Scientist: The target is a cadherin domain-containing protein from Anaeromicrobium sediminis, and the site mixes exposed hydrophobic side chains with charges of both signs. How does a nanobody cover the greasy parts while accommodating the charges?

The target is: MGLVFQTANITNGQGFHIFTFDADIISSQVFIKGFNVQYPSGDHHVAKIEVDTTQIVMDPRRIKVQVIVTMTDNSGNHQDNSSSFVEVVVVAVLQDQNNYLMVTEY

The starting nanobody, numbered sequentially along its chain, is: QVQLQESGGGLVQAGGSLRLSCAGSGRSLSRFDMAWFRQAPGKEREFVSSILWKDGSLVYRDSVKGRFTIARDNAANAVYLQMNSLKPEDTAVYYCAAIDRESPYDYWGQGTQVTVSS

Backbone model:
């Protein structure tokens, strides 16, 4: 079994990233490494910040990660979607790529 | 924008067969990776099979390979899962999904129950 990780910066405008791994995924977890949230300009009184991710294991080797990055002020203005982002890390345990050799060691 | 309706679930004896259907409406399914997932009570939802948009490649979880077959019918705007040699461990709610590689939006059906008795 191999432990690997991949990272991506996912802007709110793009909203997702698909991670592809070289072997079948035994287990995985997505973590928020960091984020940036900002308004386009001006002074704002922040009322709400929400930073979150969701994930789908699309097939044995691919994970689609979707992000939510929102910041709303008291007037209902929202963050700048092109510059607001979440940096995510996917940590995965991969199946051994030498499966044939594992079988033949009987 | 895409609505998915599964059908074909039910109760079947071990060793039997079922054919699940997933009908799409609203938009063509031809541009999505179409996939089947399943969820047994108290377990996490797991991947079963997919047919990829780009080249039509078929992907199966190891435990169903050789027993299940996924197919796409673009003219009917539908995806099917033929399930043969069913086992009690195949008992689950089966979900159809349309996964978009070019947007954050994916579409899910409401699920159809498959129960395999011994």
């Amino acid at each position: 079994m191999g432990l690997v990780f991949q990272t991506a910066n996912i802007t709110n405008g793009q909203g997702f990233h698909i991670f592809t791994f070289d072997a079948d995924i035994i287990s995985s977890q997505v973590f928020i490494k960091g984020f940036n949230v900002q308004y386009p300009s001006g002074d704002h009184h922040v009322a709400k910040i929400e930073v979150d991710t969701t994930q789908i294991v699309m097939d044995p080797r691919r994970i689609k990660v979707q992000v939510i990055v929102t910041m709303t002020d008291n007037s209902g203005n929202h963050q700048d979607n092109s510059s607001s982002f979440v940096e995510v890390v996917v940590v995965a345990v991969l199946q051994d790529q030498n499966n044939y050799l594992m079988v033949t060691e009987y | 924008q895409v609505q998915l309706q599964e059908s074909g679930g039910g109760l079947v004896q071990a060793g039997g067969s079922l054919r699940l259907s997933c009908a799409g409406s609203g938009r063509s399914l031809s541009r999505f990776d179409m996939a089947w997932f399943r969820q047994a009570p108290g377990k996490e939802r797991e991947f079963v099979s997919s047919i990829l948009w780009k080249d039509g490649s078929l992907v199966y979880r190891d435990s169903v390979k050789g027993r299940f077959t996924i197919a796409r019918d673009n003219a009917a705007n539908a995806v099917y899962l033929q399930m043969n040699s069913l086992k009690p461990e195949d008992t689950a709610v089966y979900y159809c999904a349309a996964i978009d590689r070019e947007s954050p939006y994916d579409y899910w059906g409401q699920g159809t129950q498959v129960t395999v008795s011994s």

Colleague: Every structure and binding effect here, however plausible, is computed rather than measured. At the start, the binder's CDR3 loop forms backbone hydrogen bonds with target Lys64 and Gln66, while its framework residues Phe47 and Trp108 rest on the target stretch from Ile56 to Pro60.

Scientist: Take binder serine 50 to proline, in CDR2. Is binding stronger or weaker?

Colleague: Weaker, by prediction. Ser50 only grazes target Asp59, yet the proline candidate has no reliable placement on the target. Proline restricts the backbone and removes an amide hydrogen, so it may distort the binder itself.

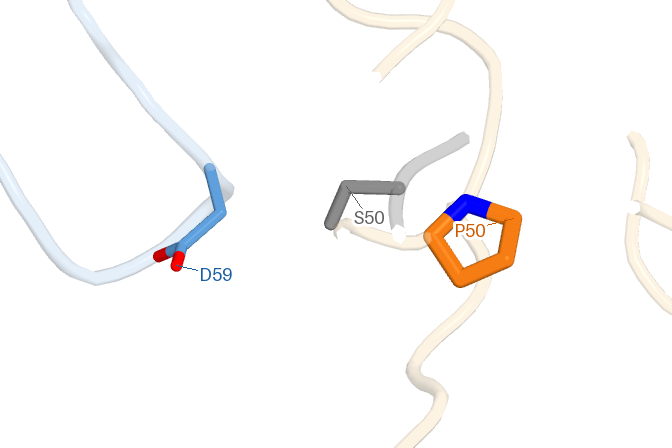
Serine 50 (gray) to proline (orange) is laid onto the earlier pose, with target Asp59 in blue. Dashes in these pictures mark polar contacts in a single prediction; the description keeps to bonds found in a majority of the models.

Scientist: Does serine 50 to glutamine, with glutamate 102 to lysine in CDR3, reduce affinity?

Colleague: Yes, predicted affinity decreases. The original residues just brush target Asp59 and Phe16, respectively, and the new complex is uncertain. Either the added bulk or the reversed charge could be responsible.

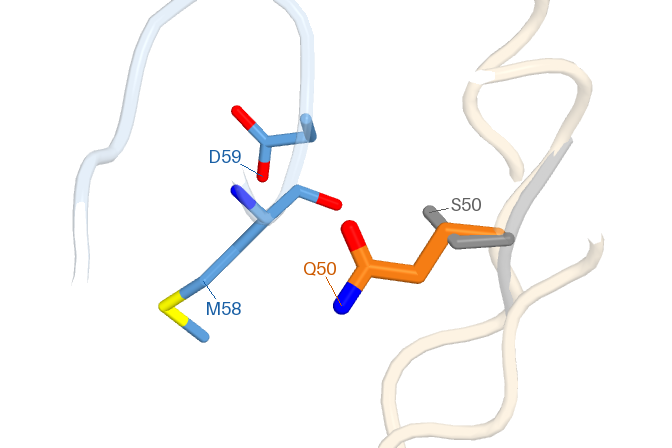
Serine 50 to glutamine is laid onto the earlier pose beside target Met58 and Asp59.

Scientist: I need something at least as good as the starting design. Does valine 59 to isoleucine, in CDR2, clear that bar?

Colleague: Yes, it is predicted to surpass it. Binder Val59 rests against target Pro60, and isoleucine keeps that contact while also reaching target Asp59. Its extra carbon probably improves the fit. This becomes the best design so far.

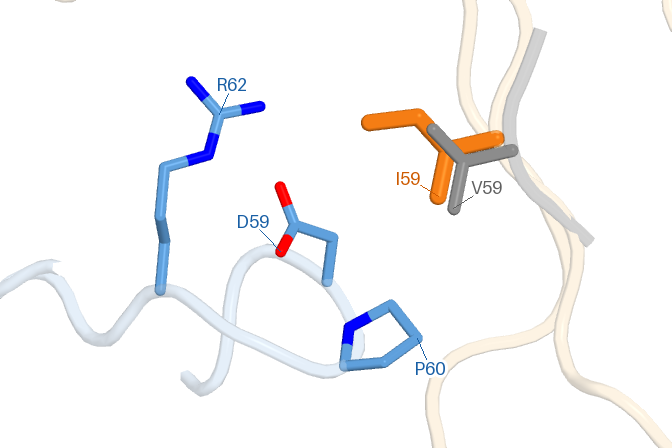
Valine 59 to isoleucine is shown with target Asp59, Pro60 and Arg62.

Scientist: Does arginine 101 to tyrosine, in CDR3, make it bind better?

Colleague: No, it is predicted to bind worse. Arg101 lies against target Ile18, close to the like charge of target Arg62. Tyrosine removes that repulsion but yields no convincing complex, perhaps because its rigid ring fits poorly.

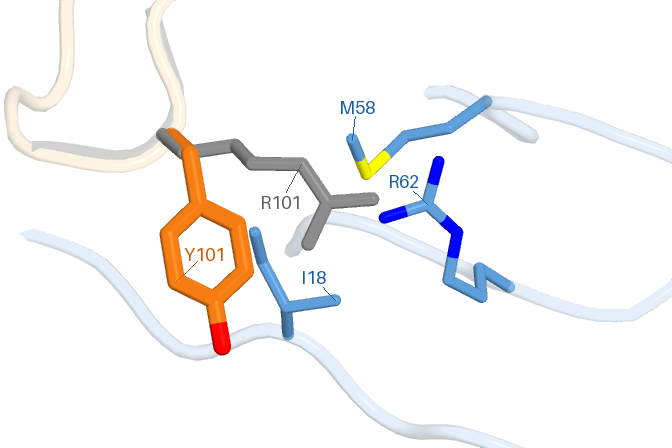
Arginine 101 to tyrosine is shown with target Ile18, Met58 and Arg62.

Scientist: Would isoleucine 59 to tyrosine disrupt binding?

Colleague: Yes, modelled binding suffers. Ile59 sits against target Asp59 and Pro60, whereas the tyrosine candidate finds no clear position. A large aromatic group may crowd this spot, so isoleucine stays.

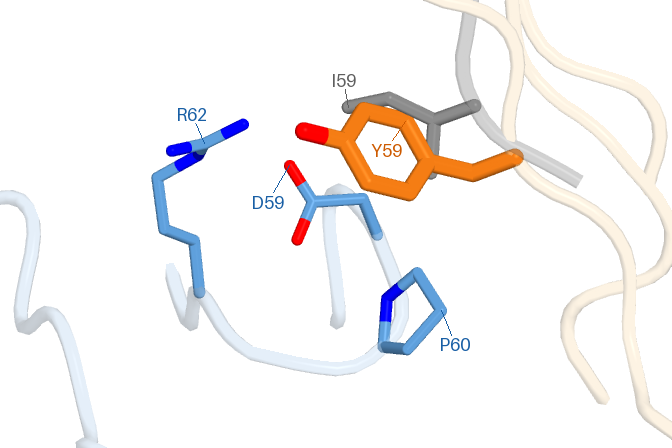
Isoleucine 59 to tyrosine is shown with target Asp59, Pro60 and Arg62.

Scientist: Stronger or weaker with leucine 52 to asparagine, in CDR2?

Colleague: Stronger, in the prediction, and the change is kept. Leu52 skims target Arg62, and asparagine makes no lasting contact with the target, so the contacts don't explain the gain.

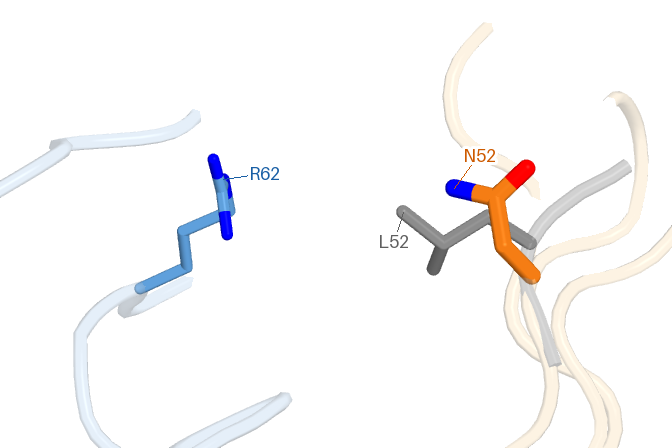
Leucine 52 to asparagine is shown with target Arg62.

Scientist: Do glutamate 102 to glycine and serine 103 to leucine, both in CDR3, reduce affinity?

Colleague: Yes, predicted affinity drops sharply. Glu102 only brushes target Phe16, but Ser103 makes a backbone hydrogen bond to target Lys64. With both changed, no dependable complex emerges. Glycine's flexibility or leucine's bulk might unsettle the loop.

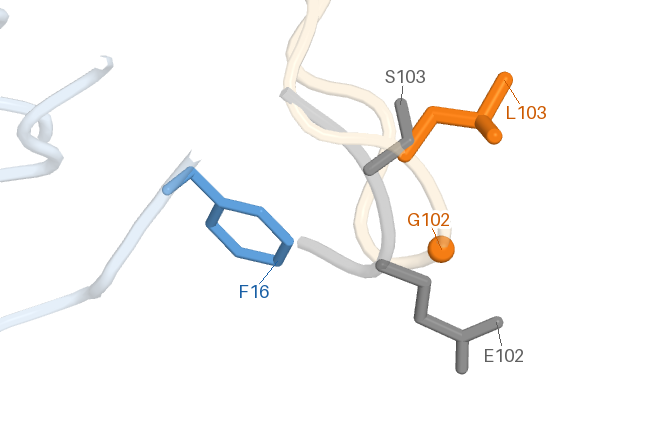
Glutamate 102 to glycine and serine 103 to leucine are laid onto the earlier pose near target Phe16.

Scientist: Does aspartate 100 to leucine at least match the best design so far?

Colleague: No, it is predicted to fall far short. Asp100, in CDR3, also bonds to target Lys64 through the backbone, and the leucine candidate cannot be placed reliably. Leucine has the same backbone groups, so I suspect the aspartate side chain helps shape the loop.

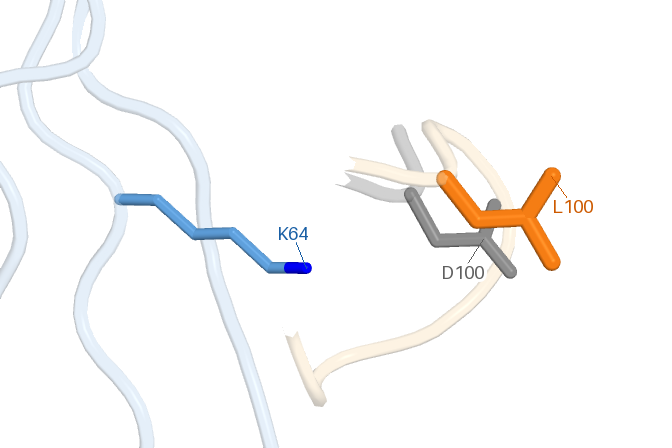
Aspartate 100 to leucine is laid onto the earlier pose beside target Lys64.

Scientist: Does proline 104 to aspartate, further along CDR3, improve binding?

Colleague: No, computed binding is far worse. Pro104 lies on target Gly15 and Phe16, with a backbone hydrogen bond to target Gln66. Aspartate leaves the binding arrangement unresolved, plausibly because it loosens the loop and puts a charge where a nonpolar ring fits.

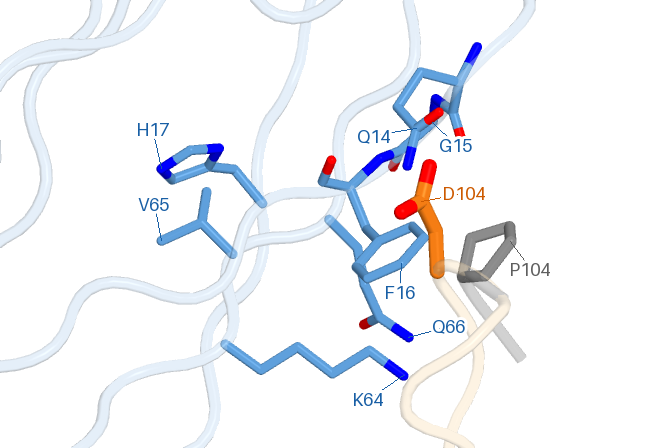
Proline 104 to aspartate is laid onto the earlier pose near target Gly15, Phe16, Lys64 and Gln66.

Scientist: Would proline 104 to tyrosine disrupt binding?

Colleague: Yes, predicted binding weakens. Tyrosine keeps the backbone bond to target Gln66 and lies against target Gln14, Gly15 and Gln66, but loses Phe16. The new contacts apparently don't make up for that loss or for proline's rigidity.

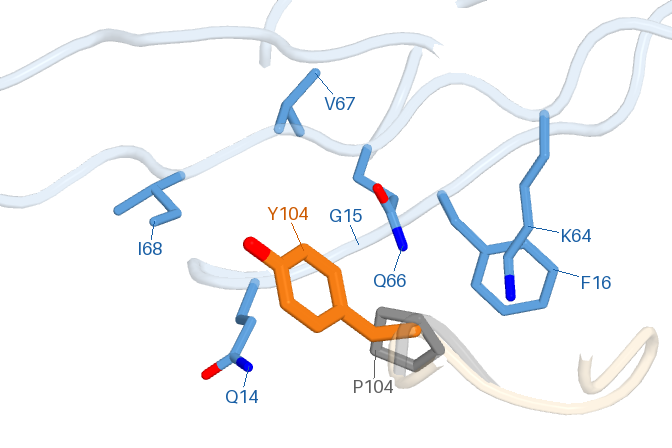
Proline 104 to tyrosine is shown with target Gln14, Gly15, Phe16 and Gln66.

Scientist: Consider isoleucine 99 to valine with aspartate 100 to glutamate. Stronger or weaker?

Colleague: Much weaker, as modelled. Ile99, in CDR3, covers target Ile56 and Met58, next to Asp100's backbone bond with target Lys64. The candidate has no trustworthy fit. Each change amounts to a single carbon, which suggests tight geometry, though neither can be blamed alone.

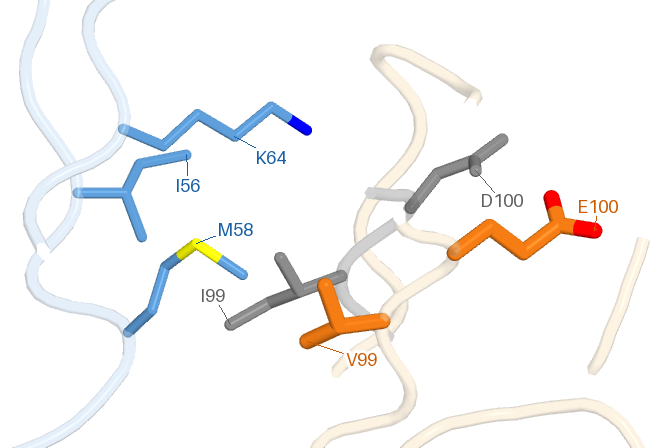
Isoleucine 99 to valine and aspartate 100 to glutamate are shown with target Ile56, Met58 and Lys64.

Scientist: Does arginine 101 to lysine reduce affinity?

Colleague: Yes, expected affinity falls steeply. Arg101 here lies across target Ile18 and Met58, near Arg62, while lysine gives no settled complex. It may keep the repulsion while losing arginine's packing, but the contacts don't account for so large a drop.

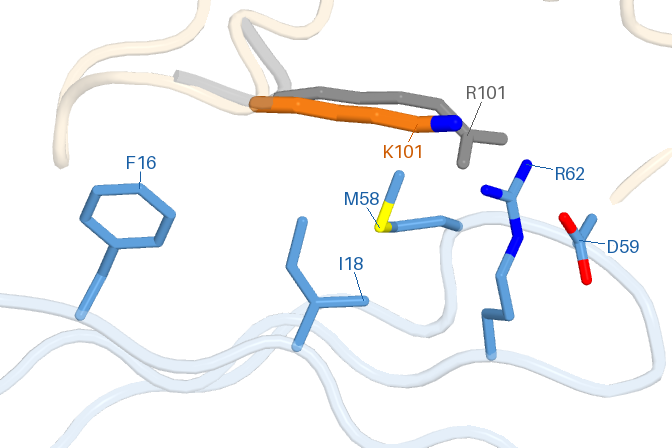
Arginine 101 to lysine is shown with target Ile18, Met58 and Arg62.

Scientist: Is tyrosine 105 to threonine with aspartate 106 to alanine, in CDR3, as good as the best design so far?

Colleague: No, the prediction puts it far below. Tyr105 hardly reaches target Lys64, but Asp106 forms a salt bridge with it and a hydrogen bond with target Gln66. Alanine's side chain can make neither, and the candidate's placement is uncertain. That loss is a likely cause, though threonine may contribute.

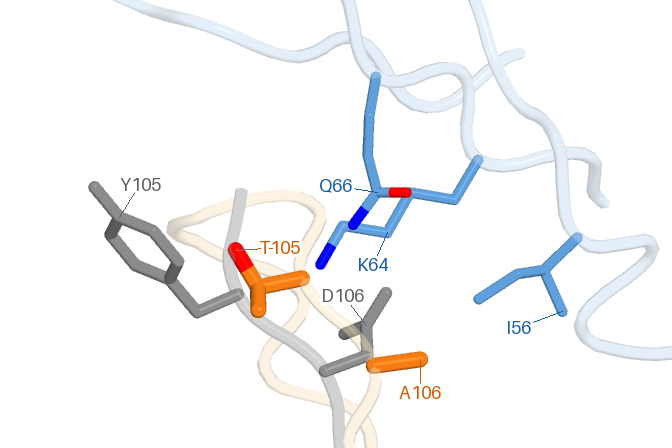
Tyrosine 105 to threonine and aspartate 106 to alanine are laid onto the earlier pose near target Ile56, Lys64 and Gln66.

Scientist: Do isoleucine 59 to glycine and arginine 101 to isoleucine make it bind better?

Colleague: Yes, predicted binding goes up, and both carry forward. Gly59 retains only a glancing contact with target Pro60, while Ile101 still meets target Ile18 without repelling Arg62. Elsewhere, binder Asp33 gains contact with target Met58 and a salt bridge to Arg62, and binder Phe47 reaches target Val57. Charge relief may let the interface resettle, but the two changes aren't separated.

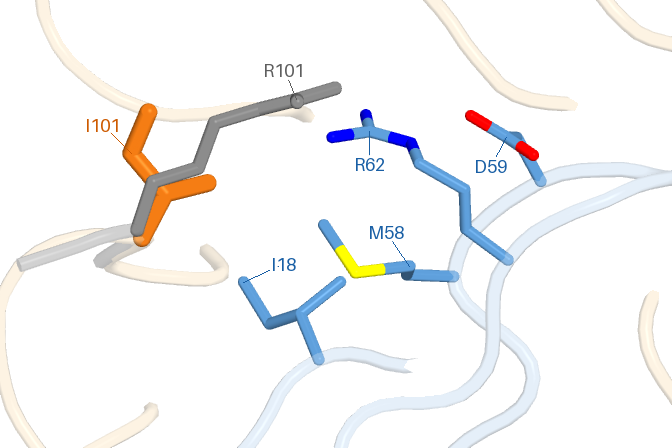
Arginine 101 to isoleucine is shown with target Ile18, Met58, Asp59 and Arg62.

Scientist: Would isoleucine 99 to glutamine with glutamate 102 to isoleucine disrupt binding?

Colleague: Yes, severely, according to the prediction. Ile99 covers target Ile56 and Met58, and Glu102 grazes target Phe16; their replacements produce no credible arrangement. A polar amide probably suits that greasy patch poorly, although the change at 102 could also matter.

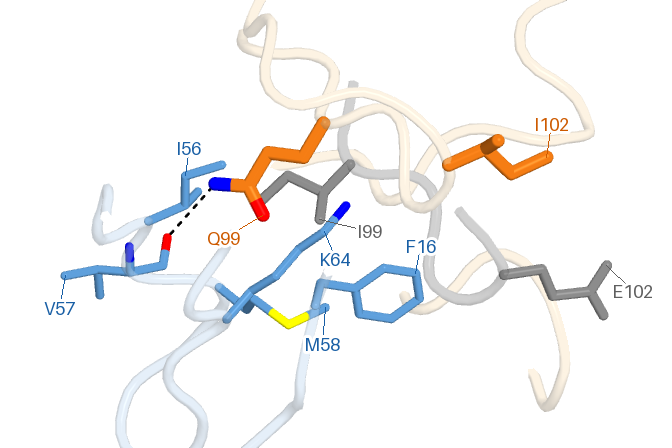
Isoleucine 99 to glutamine and glutamate 102 to isoleucine are shown with target Phe16, Ile56 and Met58.

Scientist: Which word fits aspartate 33 to histidine, in CDR1, with isoleucine 101 to glutamate: stronger or weaker?

Colleague: Stronger, as computed, making this the best design so far. Asp33 pairs with target Arg62 but sits near the like charge of target Asp59. Histidine instead nestles against target Met58 and Asp59 and hydrogen-bonds to the Met58 backbone. Glu101 takes over the Arg62 salt bridge while touching target Ile18 and Met58. Together they seem to put the negative charge in a better place.

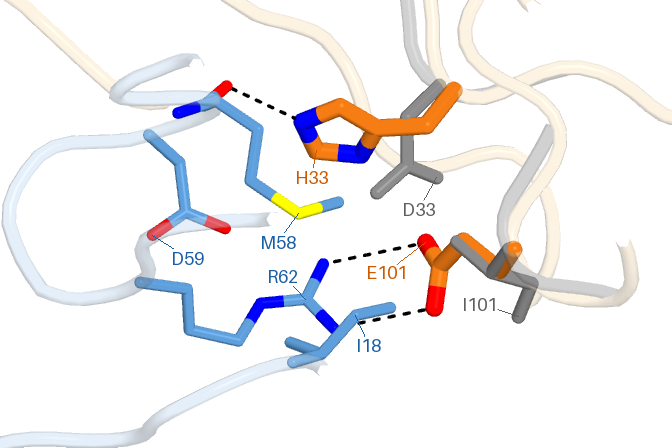
Aspartate 33 to histidine and isoleucine 101 to glutamate are shown with target Ile18, Met58, Asp59 and Arg62.

Scientist: Do asparagine 52 to alanine and glutamate 101 to threonine reduce affinity?

Colleague: No, predicted affinity seems steady, and neither change is adopted. Ala52 loses a faint contact with target Arg62. Thr101 keeps target Ile18 but gives up Met58 and the salt bridge, while binder Pro104 regains its backbone bond to target Gln66. The salt bridge therefore looks dispensable in this combination.

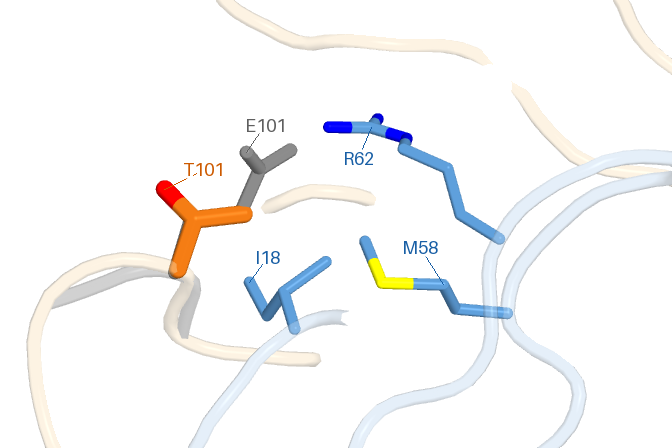
Glutamate 101 to threonine is shown with target Ile18, Met58 and Arg62.

Scientist: Does histidine 33 to aspartate with asparagine 52 to leucine measure up to the best design so far?

Colleague: No, its predicted binding falls far short. Asp33 forms a salt bridge with target Arg62 but loses histidine's hydrogen bond and packing at target Met58 and Asp59. Leu52 only skims target Asp59 and Arg62. Both changes may cost something, since leucine also trails asparagine in the earlier comparison.

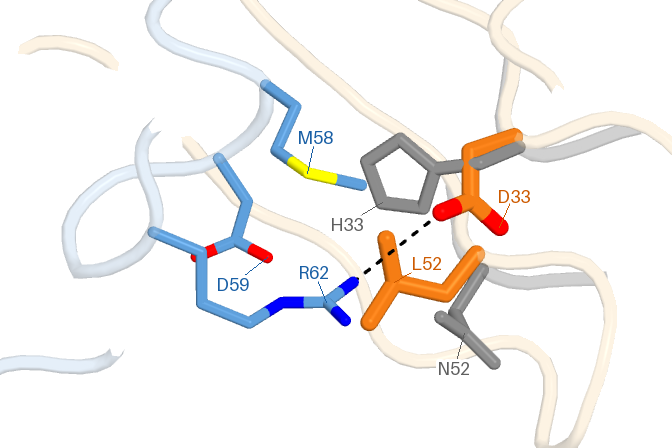
Histidine 33 to aspartate and asparagine 52 to leucine are shown with target Met58, Asp59 and Arg62.

Scientist: Which design is best overall?

Colleague: The one carrying His33, Asn52, Gly59 and Glu101. It is predicted to bind far better than the start, with a confidently modelled interface.

Its sequence is: QVQLQESGGGLVQAGGSLRLSCAGSGRSLSRFHMAWFRQAPGKEREFVSSINWKDGSLGYRDSVKGRFTIARDNAANAVYLQMNSLKPEDTAVYYCAAIDEESPYDYWGQGTQVTVSS

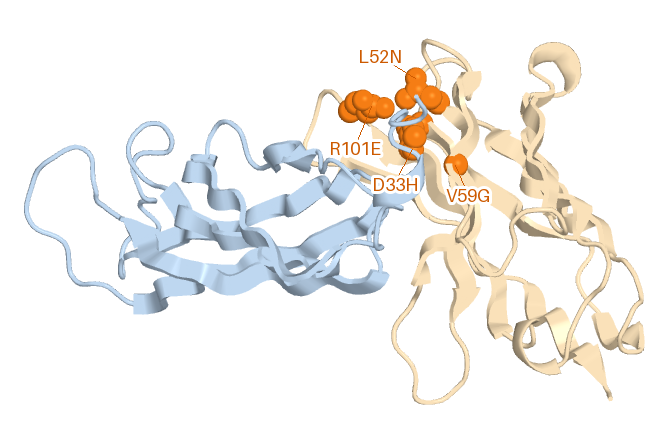
The whole final complex shows the target in pale blue and the binder in pale orange, with side chains that differ from the start as orange spheres.

Scientist: What does this target want from a binder?

Colleague: The predictions favor hydrophobic cover for target Ile56 through Pro60, supplied by binder Phe37, Phe47, Ile99 and Trp108. They also favor preserving much of CDR3: Asp100 and Ser103 for backbone bonds to target Lys64, Pro104 against target Gly15 and Phe16, and acidic Asp106 for target Lys64 and Gln66. Binder Lys65 adds a salt bridge to target Asp24.

Near target Asp59 and Arg62, the favored combination is histidine at binder position 33, able to pack and hydrogen-bond, with an acidic or small neutral side chain at 101 that reaches target Ile18. In CDR2, serine suits 50, and asparagine is preferred to leucine at 52. The predictions argue against proline at 50, tyrosine at 59 or 101, lysine at 101, and replacing Asp100 or Pro104. Changes at 99, 103 and 106 also look risky, though that evidence comes only from paired changes.